# A nanobody against a DUF2093 protein

The target is a DUF2093 domain-containing protein from Alphaproteobacteria, or possibly one domain of it.

Target sequence: MNFLDPVPLQREARIKYLDADFQVLREGDFVRCASTGDPIRLDNLRYWDVARQQPFSSAALAFEAFLKTLP

Starting nanobody sequence: QVQLQESGGGLVQPGGSLRLSCAASGFTLSNAIMGWFRQAPGKEREFVAASDGSTGSTNYADSVKGRFTISTDNAKNTVYLQMNSLNSGDTAVYYCAAMVFRTSRSGRVGFRNYWGQGTQVTVSS

Predicted starting complex, target first:
């Protein structure tokens, strides 16, 4: 077995998103982008909306979602 | 606590100008994308202009390009929207908005979105 091979996505994690970090509530390999539904590995998770508890694959997707949050 | 307070709205004749202000507190502009949005009665909210505080990049909706200018004064922690050559299609409530970032040591970025209460701009002859 090659230790450098990526592990397949097995389990969706449950995450609590904080202002500058996140807490793993239930262990897993990925979360899903709130805009596209695409999996984001936890080590690639860079952007999240704290108030809505929503992760995003990119800053651009986060900005697009921001445009839709007006009450 | 983050707060955004718009001012500068009012009644103006077609072809006239107004400058809107948005005073921000609870964060620095360099840690945010600041934006102006507007909503006319019975219409969907539309994007007007945005300024990325970290890069200085700006974006404008096609309907206002060349007529409106977004700018910032970091010393006053205030963003502005200069609106020139106003026409009746510019009548709306204008909202200041912020996507405020906090960056971890690992480069991960949590953000929160904030909206002002809006300021009315009315263009009529």
């Amino acid at each position: 077995m090659n230790f450098l091979d990526p592990v397949p996505l097995q389990r969706e994690a449950r995450i609590k998103y904080l202002d500058a970090d996140f807490q793993v509530l239930r262990e897993g390999d990925f979360v899903r982008c709130a805009s596209t539904g695409d999996p984001i590995r936890l080590d690639n998770l860079r952007y999240w909306d704290v108030a809505r508890q929503q992760p995003f694959s990119s800053a651009a997707l986060a900005f697009e979602a921001f445009l839709k949050t007006l009450p | 606590q983050v707060q955004l307070q718009e001012s500068g709205g009012g009644l103006v004749q077609p072809g006239g100008s107004l400058r809107l202000s948005c005073a921000a507190s609870g964060f620095t502009l360099s840690n945010a994308i600041m934006g102006w949005f507007r909503q006319a009665p019975g219409k969907e909210r539309e994007f007007v202009a945005a300024s990325d505080g970290s890069t200085g990049s700006t974006n404008y909706a096609d309907s206002v390009k060349g007529r409106f200018t977004i700018s910032t004064d970091n010393a006053k922690n205030t963003v502005y929207l200069q609106m020139n050559s106003l026409n009746s299609g510019d009548t709306a409530v204008y909202y200041c908005a912020a996507m405020v970032f906090r960056t971890s040591r690992s480069g991960r970025v949590g953000f929160r979105n904030y909206w002002g209460q809006g300021t009315q701009v009315t263009v009529s002859s």

The site spans target loop residues around Asp19, the stretch from Arg46 to Arg52, and a helical face bearing Ala59, Ala62, Phe63 and Phe66. The 125-residue binder meets it mainly through CDR3. Each chain is numbered sequentially, without an antibody numbering scheme.

All structures and binding effects here are computed, not measured. Substitutions are always in the binder, and each design is built on and compared with the best design so far.

## CDR3 and the target's loops

Problem. Binder Thr103, in CDR3, has no steady target contact. Claim: Thr103Val is predicted to bind better than the starting design. Agree or disagree?

Solution. Disagree; it is predicted to bind worse. Valine makes no steady contact either, so the contacts do not explain the loss.

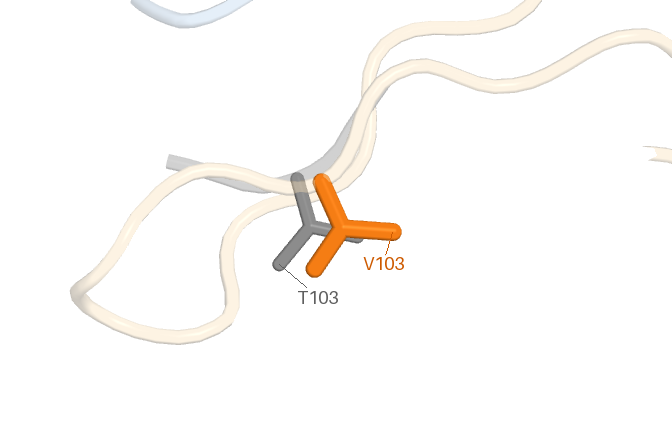
Thr103Val, with no target residue near enough to draw; close-ups show old side chains in gray, new ones in orange and target residues in blue. In every panel, a dashed line is a polar contact in that particular model; some don't hold up in repeat predictions, and the text doesn't count them.

Problem. Binder Phe111, in CDR3, forms backbone hydrogen bonds with target Trp48 and Val50 and rests against Trp48, Asp49, Phe56 and Ala62. Does Phe111Tyr weaken predicted binding?

Solution. Yes, it is predicted to be weaker. Tyrosine keeps all those contacts, but its hydroxyl may be costly to bury in a largely nonpolar pocket.

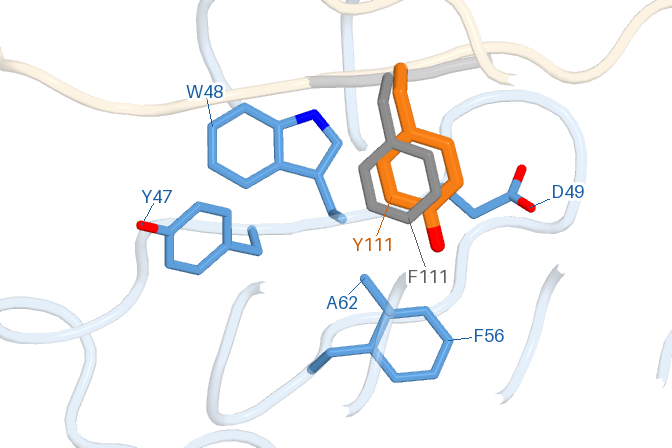
Phe111Tyr among target Tyr47, Trp48, Asp49, Phe56 and Ala62.

## CDR3 and the helical face

Problem. Binder Met99 lies against target Ala62, Phe63 and Phe66. Binder Ser106 has no steady partner, while Arg112 forms a salt bridge with target Asp19 and touches Val50. Does Met99Leu + Ser106Pro + Arg112Tyr improve predicted affinity?

Solution. No, predicted affinity is far poorer. No reliable binding pose emerges, so new contacts cannot be assigned. Altered packing, a stiffer loop or the missing charge could each contribute.

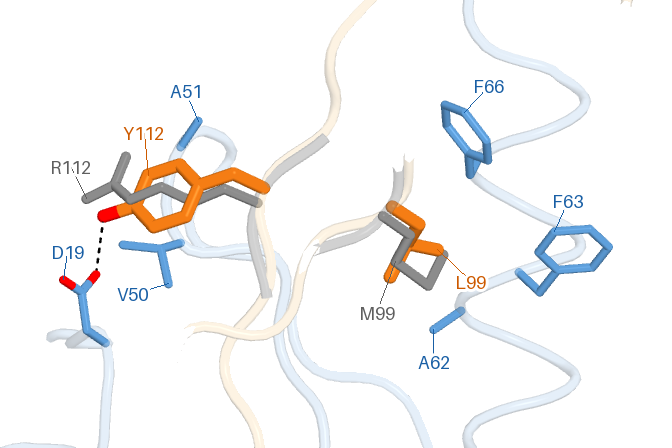
Met99Leu and Arg112Tyr with target Asp19, Val50, Ala62, Phe63 and Phe66.

Problem. Binder Ala97 and Asn113 both touch target Phe66, and Asn113 hydrogen-bonds to target Asp49. Binder Ser106 has no steady contact. Before it is ordered, is Ala97Phe + Ser106Glu + Asn113Lys expected to hurt binding?

Solution. No, it is predicted to help, and all three substitutions are carried forward. Phe97 reaches both target Phe63 and Phe66, and Glu106 grazes target Arg46. Lys113 keeps the Phe66 contact and forms a salt bridge with target Asp49, despite the like charge of target Arg52 nearby. Binder Phe101 also gains contact with target Tyr47. Broader aromatic packing and charge pairing are plausible reasons, but their shares cannot be separated.

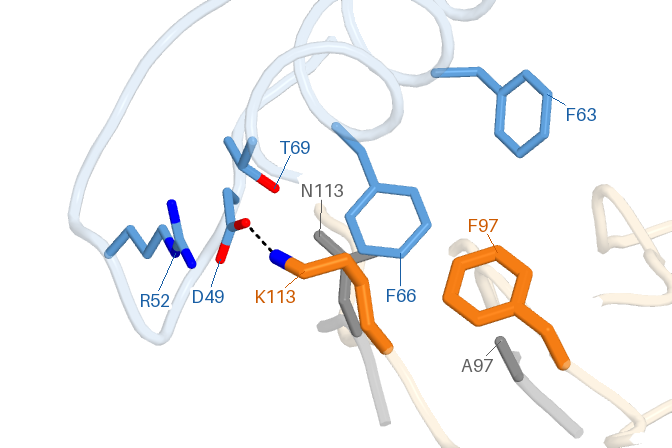
Ala97Phe and Asn113Lys with target Asp49, Arg52, Phe63 and Phe66.

Problem. Binder Phe97 now touches target Phe63 and Phe66, Glu106 skims target Arg46, and Lys113 pairs with target Asp49. Is Phe97Ala + Glu106Arg + Lys113Ser likely to strengthen modelled binding?

Solution. No, it is predicted to weaken it greatly. Ala97 and Ser113 touch only target Phe66, and Arg106 just brushes target Phe22. Losing the ring and the salt bridge together probably matters, though no substitution is tested alone.

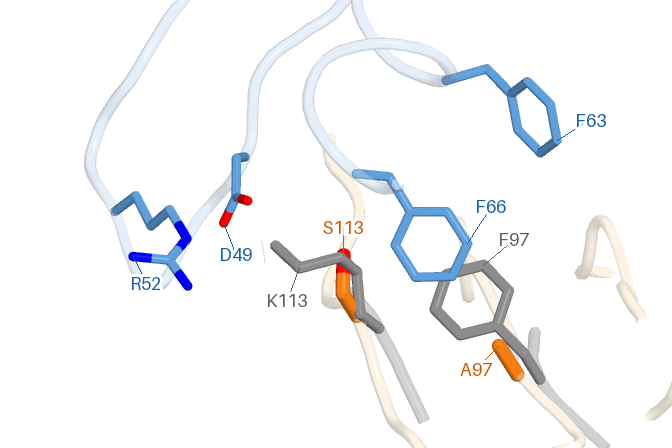
Phe97Ala and Lys113Ser beside target Asp49, Arg52, Phe63 and Phe66.

## CDR2 and the helical face

Problem. Binder Ala50, in CDR2, touches target Phe63. What does Ala50Met do to predicted affinity?

Solution. It raises it, and Met50 is carried forward. The partner is still target Phe63, but the longer, flexible, nonpolar side chain probably covers that ring more fully.

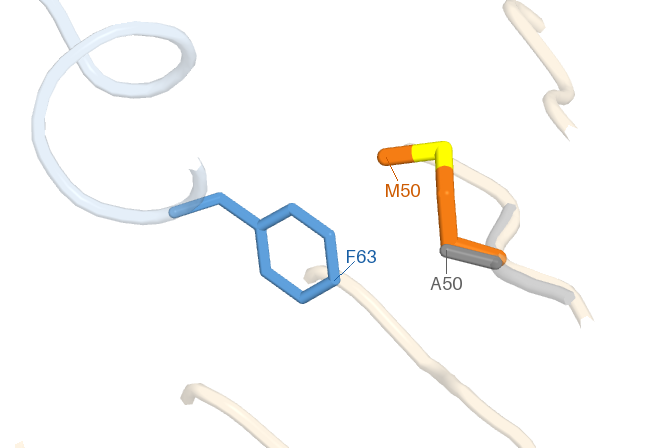
Ala50Met next to target Phe63.

## The middle of CDR3

Problem. Binder Ser104 lightly touches target Ala20. Claim: Ser104Pro is predicted to bind better than the best design so far. Agree or disagree?

Solution. Disagree; it is predicted to bind far worse. Proline has no steady contact, and binder Phe111 and Arg112 lose their hold on target Val50. Proline's restricted backbone may reshape the loop, disturbing contacts several residues away.

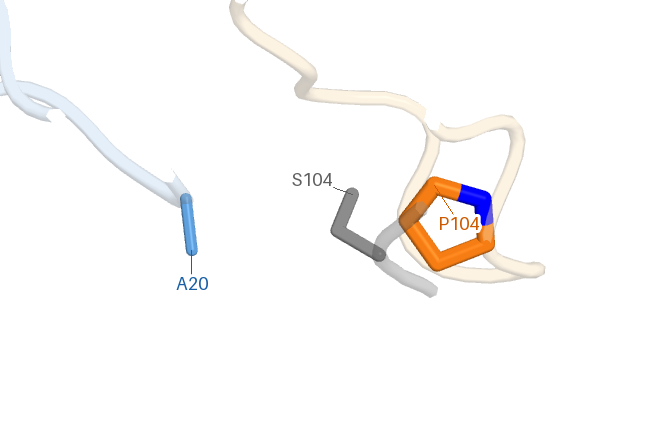
Ser104Pro near target Ala20.

Problem. Binder Thr103 still has no steady partner. Does Thr103Val weaken predicted binding in the current background?

Solution. No, predicted binding is about unchanged, and threonine stays. Valine again finds no steady contact. The same substitution can fare differently in different backgrounds, here for no visible reason.

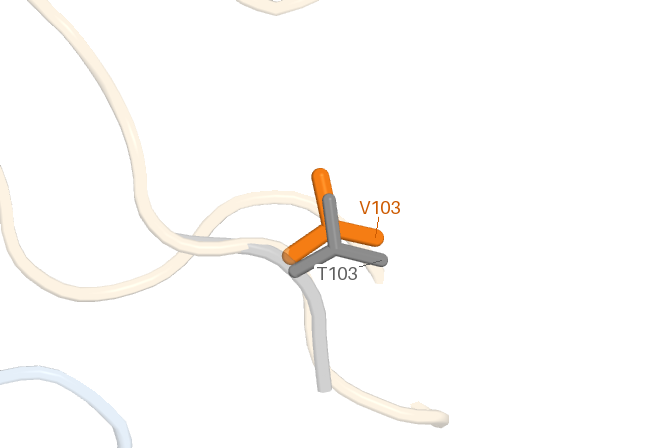
Thr103Val, with no target residue close enough to show.

Problem. Binder Phe101 rests on target Tyr47 and Ala59. Binder Glu106 grazes target Arg46, and Arg108 lightly touches target Arg46, Tyr47 and Ala59. Does Phe101Pro + Glu106Arg + Arg108Ser give better predicted affinity?

Solution. No, predicted affinity is far poorer. Arg106 gains a salt bridge with target Asp21 and a hydrogen bond to the Phe22 backbone, and Ser108 meets target Trp48. However, Pro101 has no steady contact, and binder Phe111 loses its backbone bond to target Trp48. The new contacts apparently cannot offset a disturbed core.

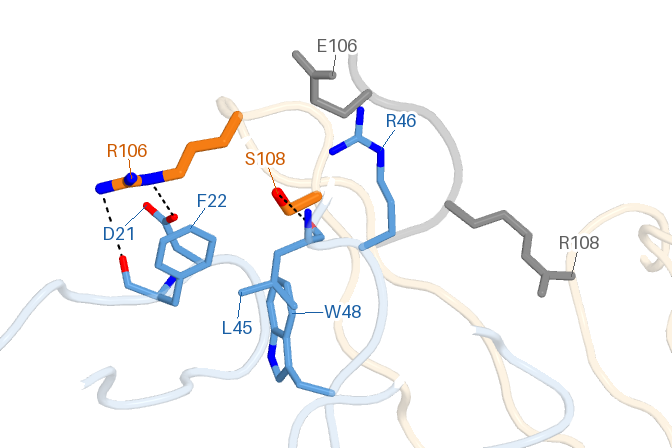
Glu106Arg and Arg108Ser near target Asp21, Phe22, Arg46 and Trp48, with the old binder laid onto the new pose.

## Around target Trp48 and Asp19

Problem. Binder Gly110 lies lightly against target residues including Asp19 and Trp48. Binder Phe111 occupies its pocket by target Trp48 and Phe56, and Arg112 pairs with target Asp19. Is Gly110Ser + Phe111Met + Arg112Ala expected to hurt binding?

Solution. Yes, predicted binding suffers greatly. Ser110 makes only glancing contacts, and Ala112 has no steady partner. Met111 touches target Trp48 and Asp49 but lacks both backbone bonds. Several neighboring anchors go at once, so none can be singled out.

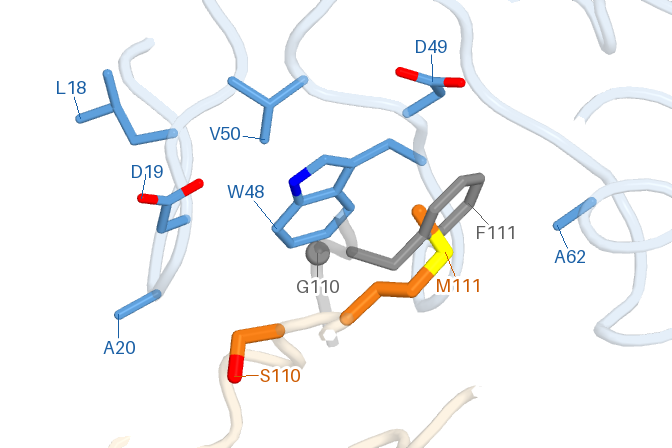
Gly110Ser and Phe111Met with target Asp19, Ala20, Trp48, Asp49 and Val50.

Problem. Binder Phe101 contacts target Tyr47 and Ala59, Ser104 grazes target Ala20, and Val109 sits against target Ala20 and Trp48. Is Phe101Asp + Ser104Thr + Val109Ala likely to strengthen modelled binding?

Solution. No, it is predicted to be much weaker. Asp101 only skims target Tyr47, Thr104 has no steady contact, and Ala109 keeps just target Ala20. Binder Phe111 again loses its backbone bond to target Trp48. Reduced nonpolar packing may let the loop slip.

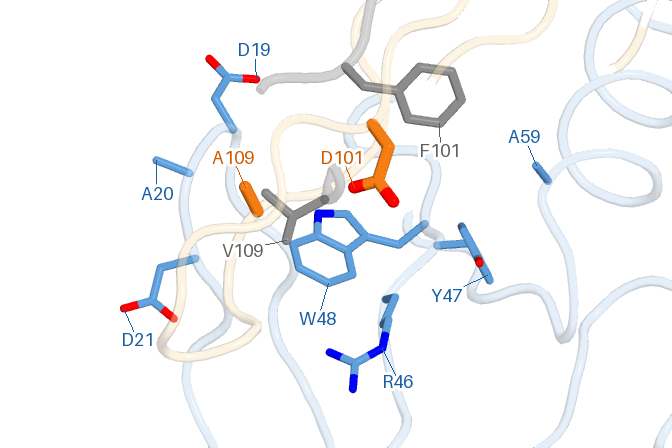
Phe101Asp and Val109Ala near target Ala20, Tyr47, Trp48 and Ala59.

Problem. Binder Phe111 reaches target Phe56 and Ala62 while bonding to the backbone of target Trp48 and Val50. What does Phe111Ile do to predicted affinity?

Solution. It lowers it sharply. Isoleucine touches target Tyr47 and Trp48 and keeps the Trp48 backbone bond, but loses Asp49, Val50, Phe56 and Ala62. Being nonpolar seems insufficient: a short, branched side chain probably cannot fill the space of a flat ring.

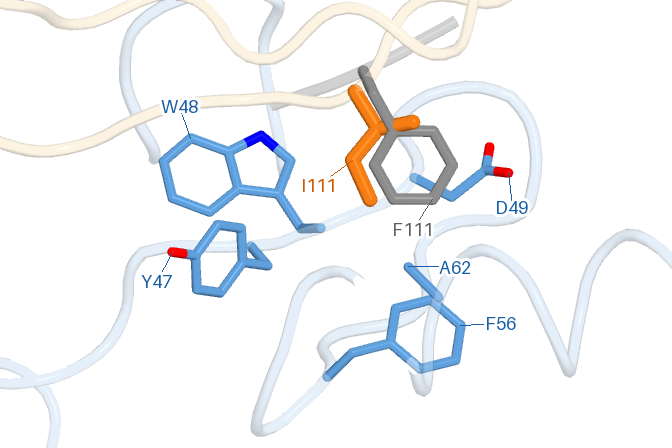
Phe111Ile among target Tyr47, Trp48, Asp49, Phe56 and Ala62.

Problem. Binder Arg102, in CDR3, lies against target Asp19. Claim: Arg102Ser is predicted to bind better than the best design so far. Agree or disagree?

Solution. Agree, it is predicted to bind better, and Ser102 is carried forward. Serine hydrogen-bonds to the backbone of target Asp19 and touches Asp19 and Ala20. Binder Gly110 gains its own backbone bond to that aspartate. Arginine formed no salt bridge here, and a smaller residue probably lets the loops settle closer.

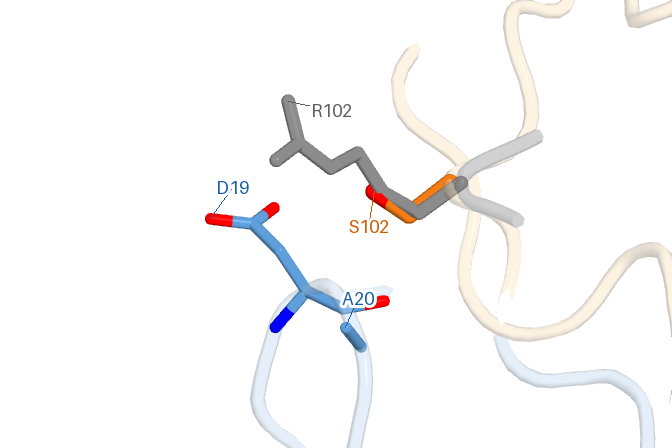
Arg102Ser beside target Asp19 and Ala20.

## The two flanks of CDR3

Problem. Binder Phe111 sits in its pocket by target Trp48, while Arg112 and Lys113 form salt bridges with target Asp19 and Asp49, respectively. Does Phe111Ser + Arg112Tyr + Lys113Thr weaken predicted binding?

Solution. Yes, it is predicted to be far weaker. Ser111 retains only the backbone bond to target Trp48, Tyr112 grazes target Asp19, and Thr113 touches only target Phe66. An emptied pocket and two missing salt bridges are the likely combined cause.

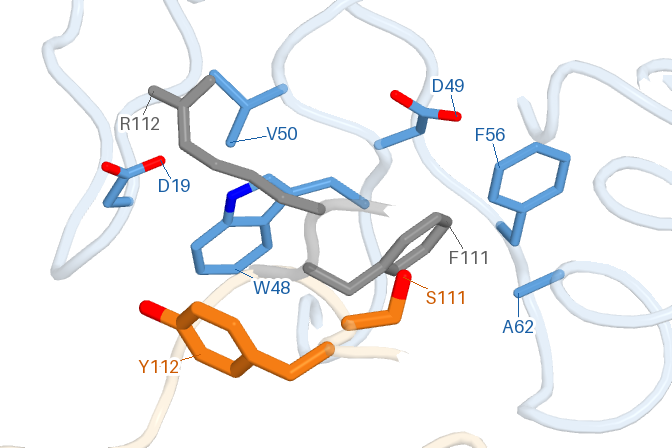
Phe111Ser and Arg112Tyr with target Asp19, Trp48, Val50, Phe56 and Ala62.

Problem. Binder Met50 touches target Phe63, and Met99 spans target Ala62, Phe63 and Phe66. Binder Glu106 now forms a salt bridge with target Arg46. Does Met50Ala + Met99Leu + Glu106Pro give better predicted affinity?

Solution. No, predicted affinity is far poorer. Ala50 and Leu99 touch only target Phe63, Pro106 has no steady contact, and binder Val109 loses target Ala20 and Trp48. Undoing the earlier gain at position 50 probably contributes, alongside the other losses.

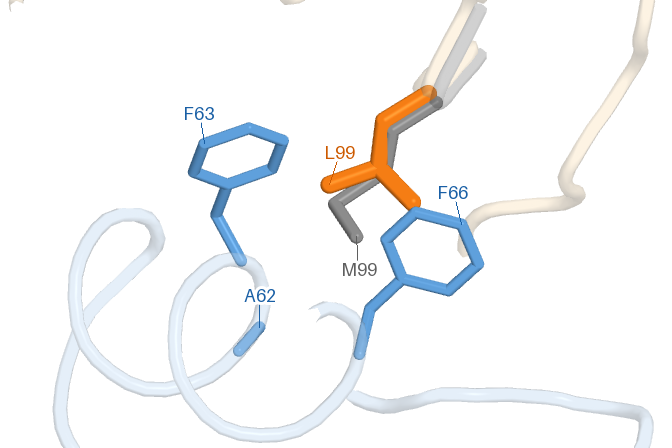
Met99Leu facing target Ala62, Phe63 and Phe66.

Problem. Binder Lys113 pairs with target Asp49 and lies along target Phe66. Before it is ordered, is Lys113His expected to hurt binding?

Solution. Yes, predicted binding suffers. Histidine keeps the Phe66 contact but loses the salt bridge. Being shorter and mostly uncharged, it is probably a poorer partner for the aspartate.

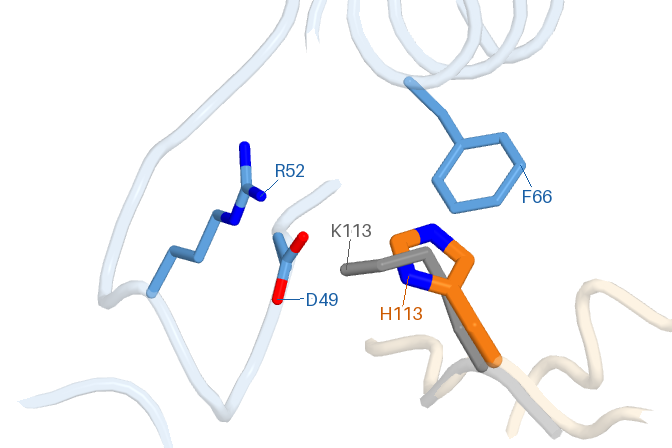
Lys113His near target Asp49, Arg52 and Phe66.

Problem. Binder Phe111 contacts target Trp48, Asp49, Val50, Phe56 and Ala62. Is Phe111Asn likely to strengthen modelled binding?

Solution. No, it is predicted to weaken it greatly. Asparagine keeps only target Trp48, touching it and hydrogen-bonding to its backbone. Binder Ser102 also loses target Asp19. A small polar group probably leaves the pocket unfilled and loosens the surrounding loop.

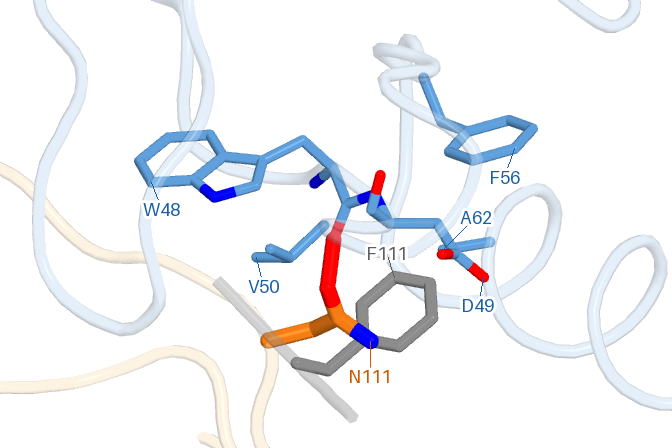
Phe111Asn among target Trp48, Asp49, Val50, Phe56 and Ala62.

Problem. Binder Phe101 rests against target Tyr47 and Ala59. What does Phe101Ser do to predicted affinity?

Solution. It lowers it sharply. Serine has no steady contact, binder Ser102 loses its hydrogen bond, and Val109 loses target Ala20 and Trp48. A new salt bridge between binder Arg108 and target Asp21 does not compensate. The ring probably both covers the target and braces CDR3.

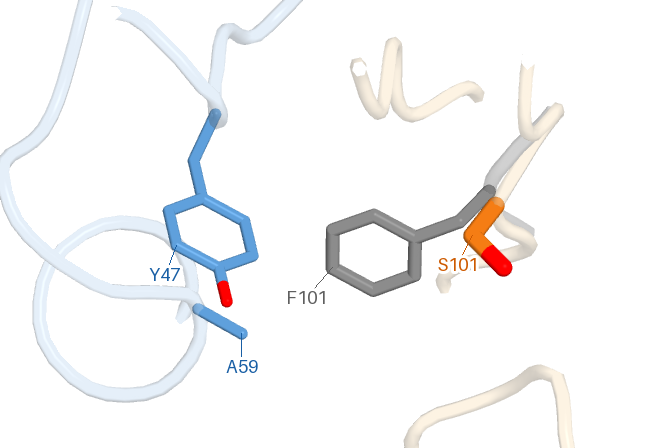
Phe101Ser near target Tyr47 and Ala59.

## What this target wants

The best design overall carries Ala50Met + Ala97Phe + Arg102Ser + Ser106Glu + Asn113Lys. It is predicted to bind far better than the starting design, with a confidently modelled interface.

Final sequence: QVQLQESGGGLVQPGGSLRLSCAASGFTLSNAIMGWFRQAPGKEREFVAMSDGSTGSTNYADSVKGRFTISTDNAKNTVYLQMNSLNSGDTAVYYCFAMVFSTSREGRVGFRKYWGQGTQVTVSS

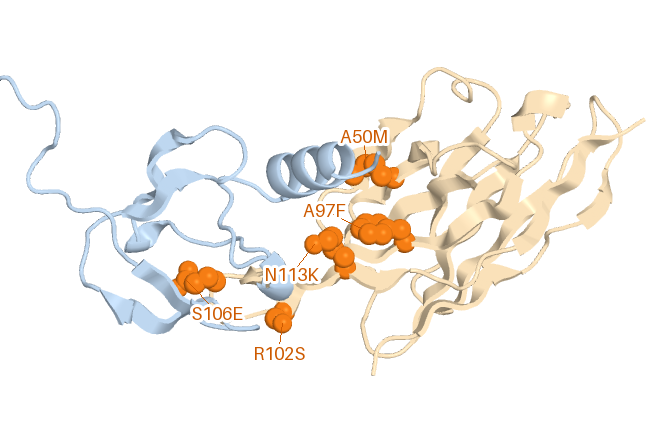
The final complex, with the target in pale blue, the binder in pale orange and side chains that differ from the start as orange spheres.

The predictions favor phenylalanine at binder position 111, beside target Trp48 and Phe56, and at 101, against target Tyr47 and Ala59. They also favor nonpolar cover for target Phe63 and Phe66, supplied by binder Met50, Phe97 and Met99 with framework Phe37, Phe47 and Trp115.

Among polar contacts, they favor a small hydrogen-bonding serine at binder position 102 and lysine at 113, facing target Asp49. Binder Arg112 pairs with target Asp19 and Glu106 with target Arg46, although these two, like Phe97 and Met99, are never changed alone.

The predictions argue against replacing Phe111, even with tyrosine, against removing the ring at 101, and against proline in the middle of CDR3. New salt bridges to target Asp21 appear only in designs predicted to bind far worse, and seem a poor trade for the packing and backbone bonds around target Trp48.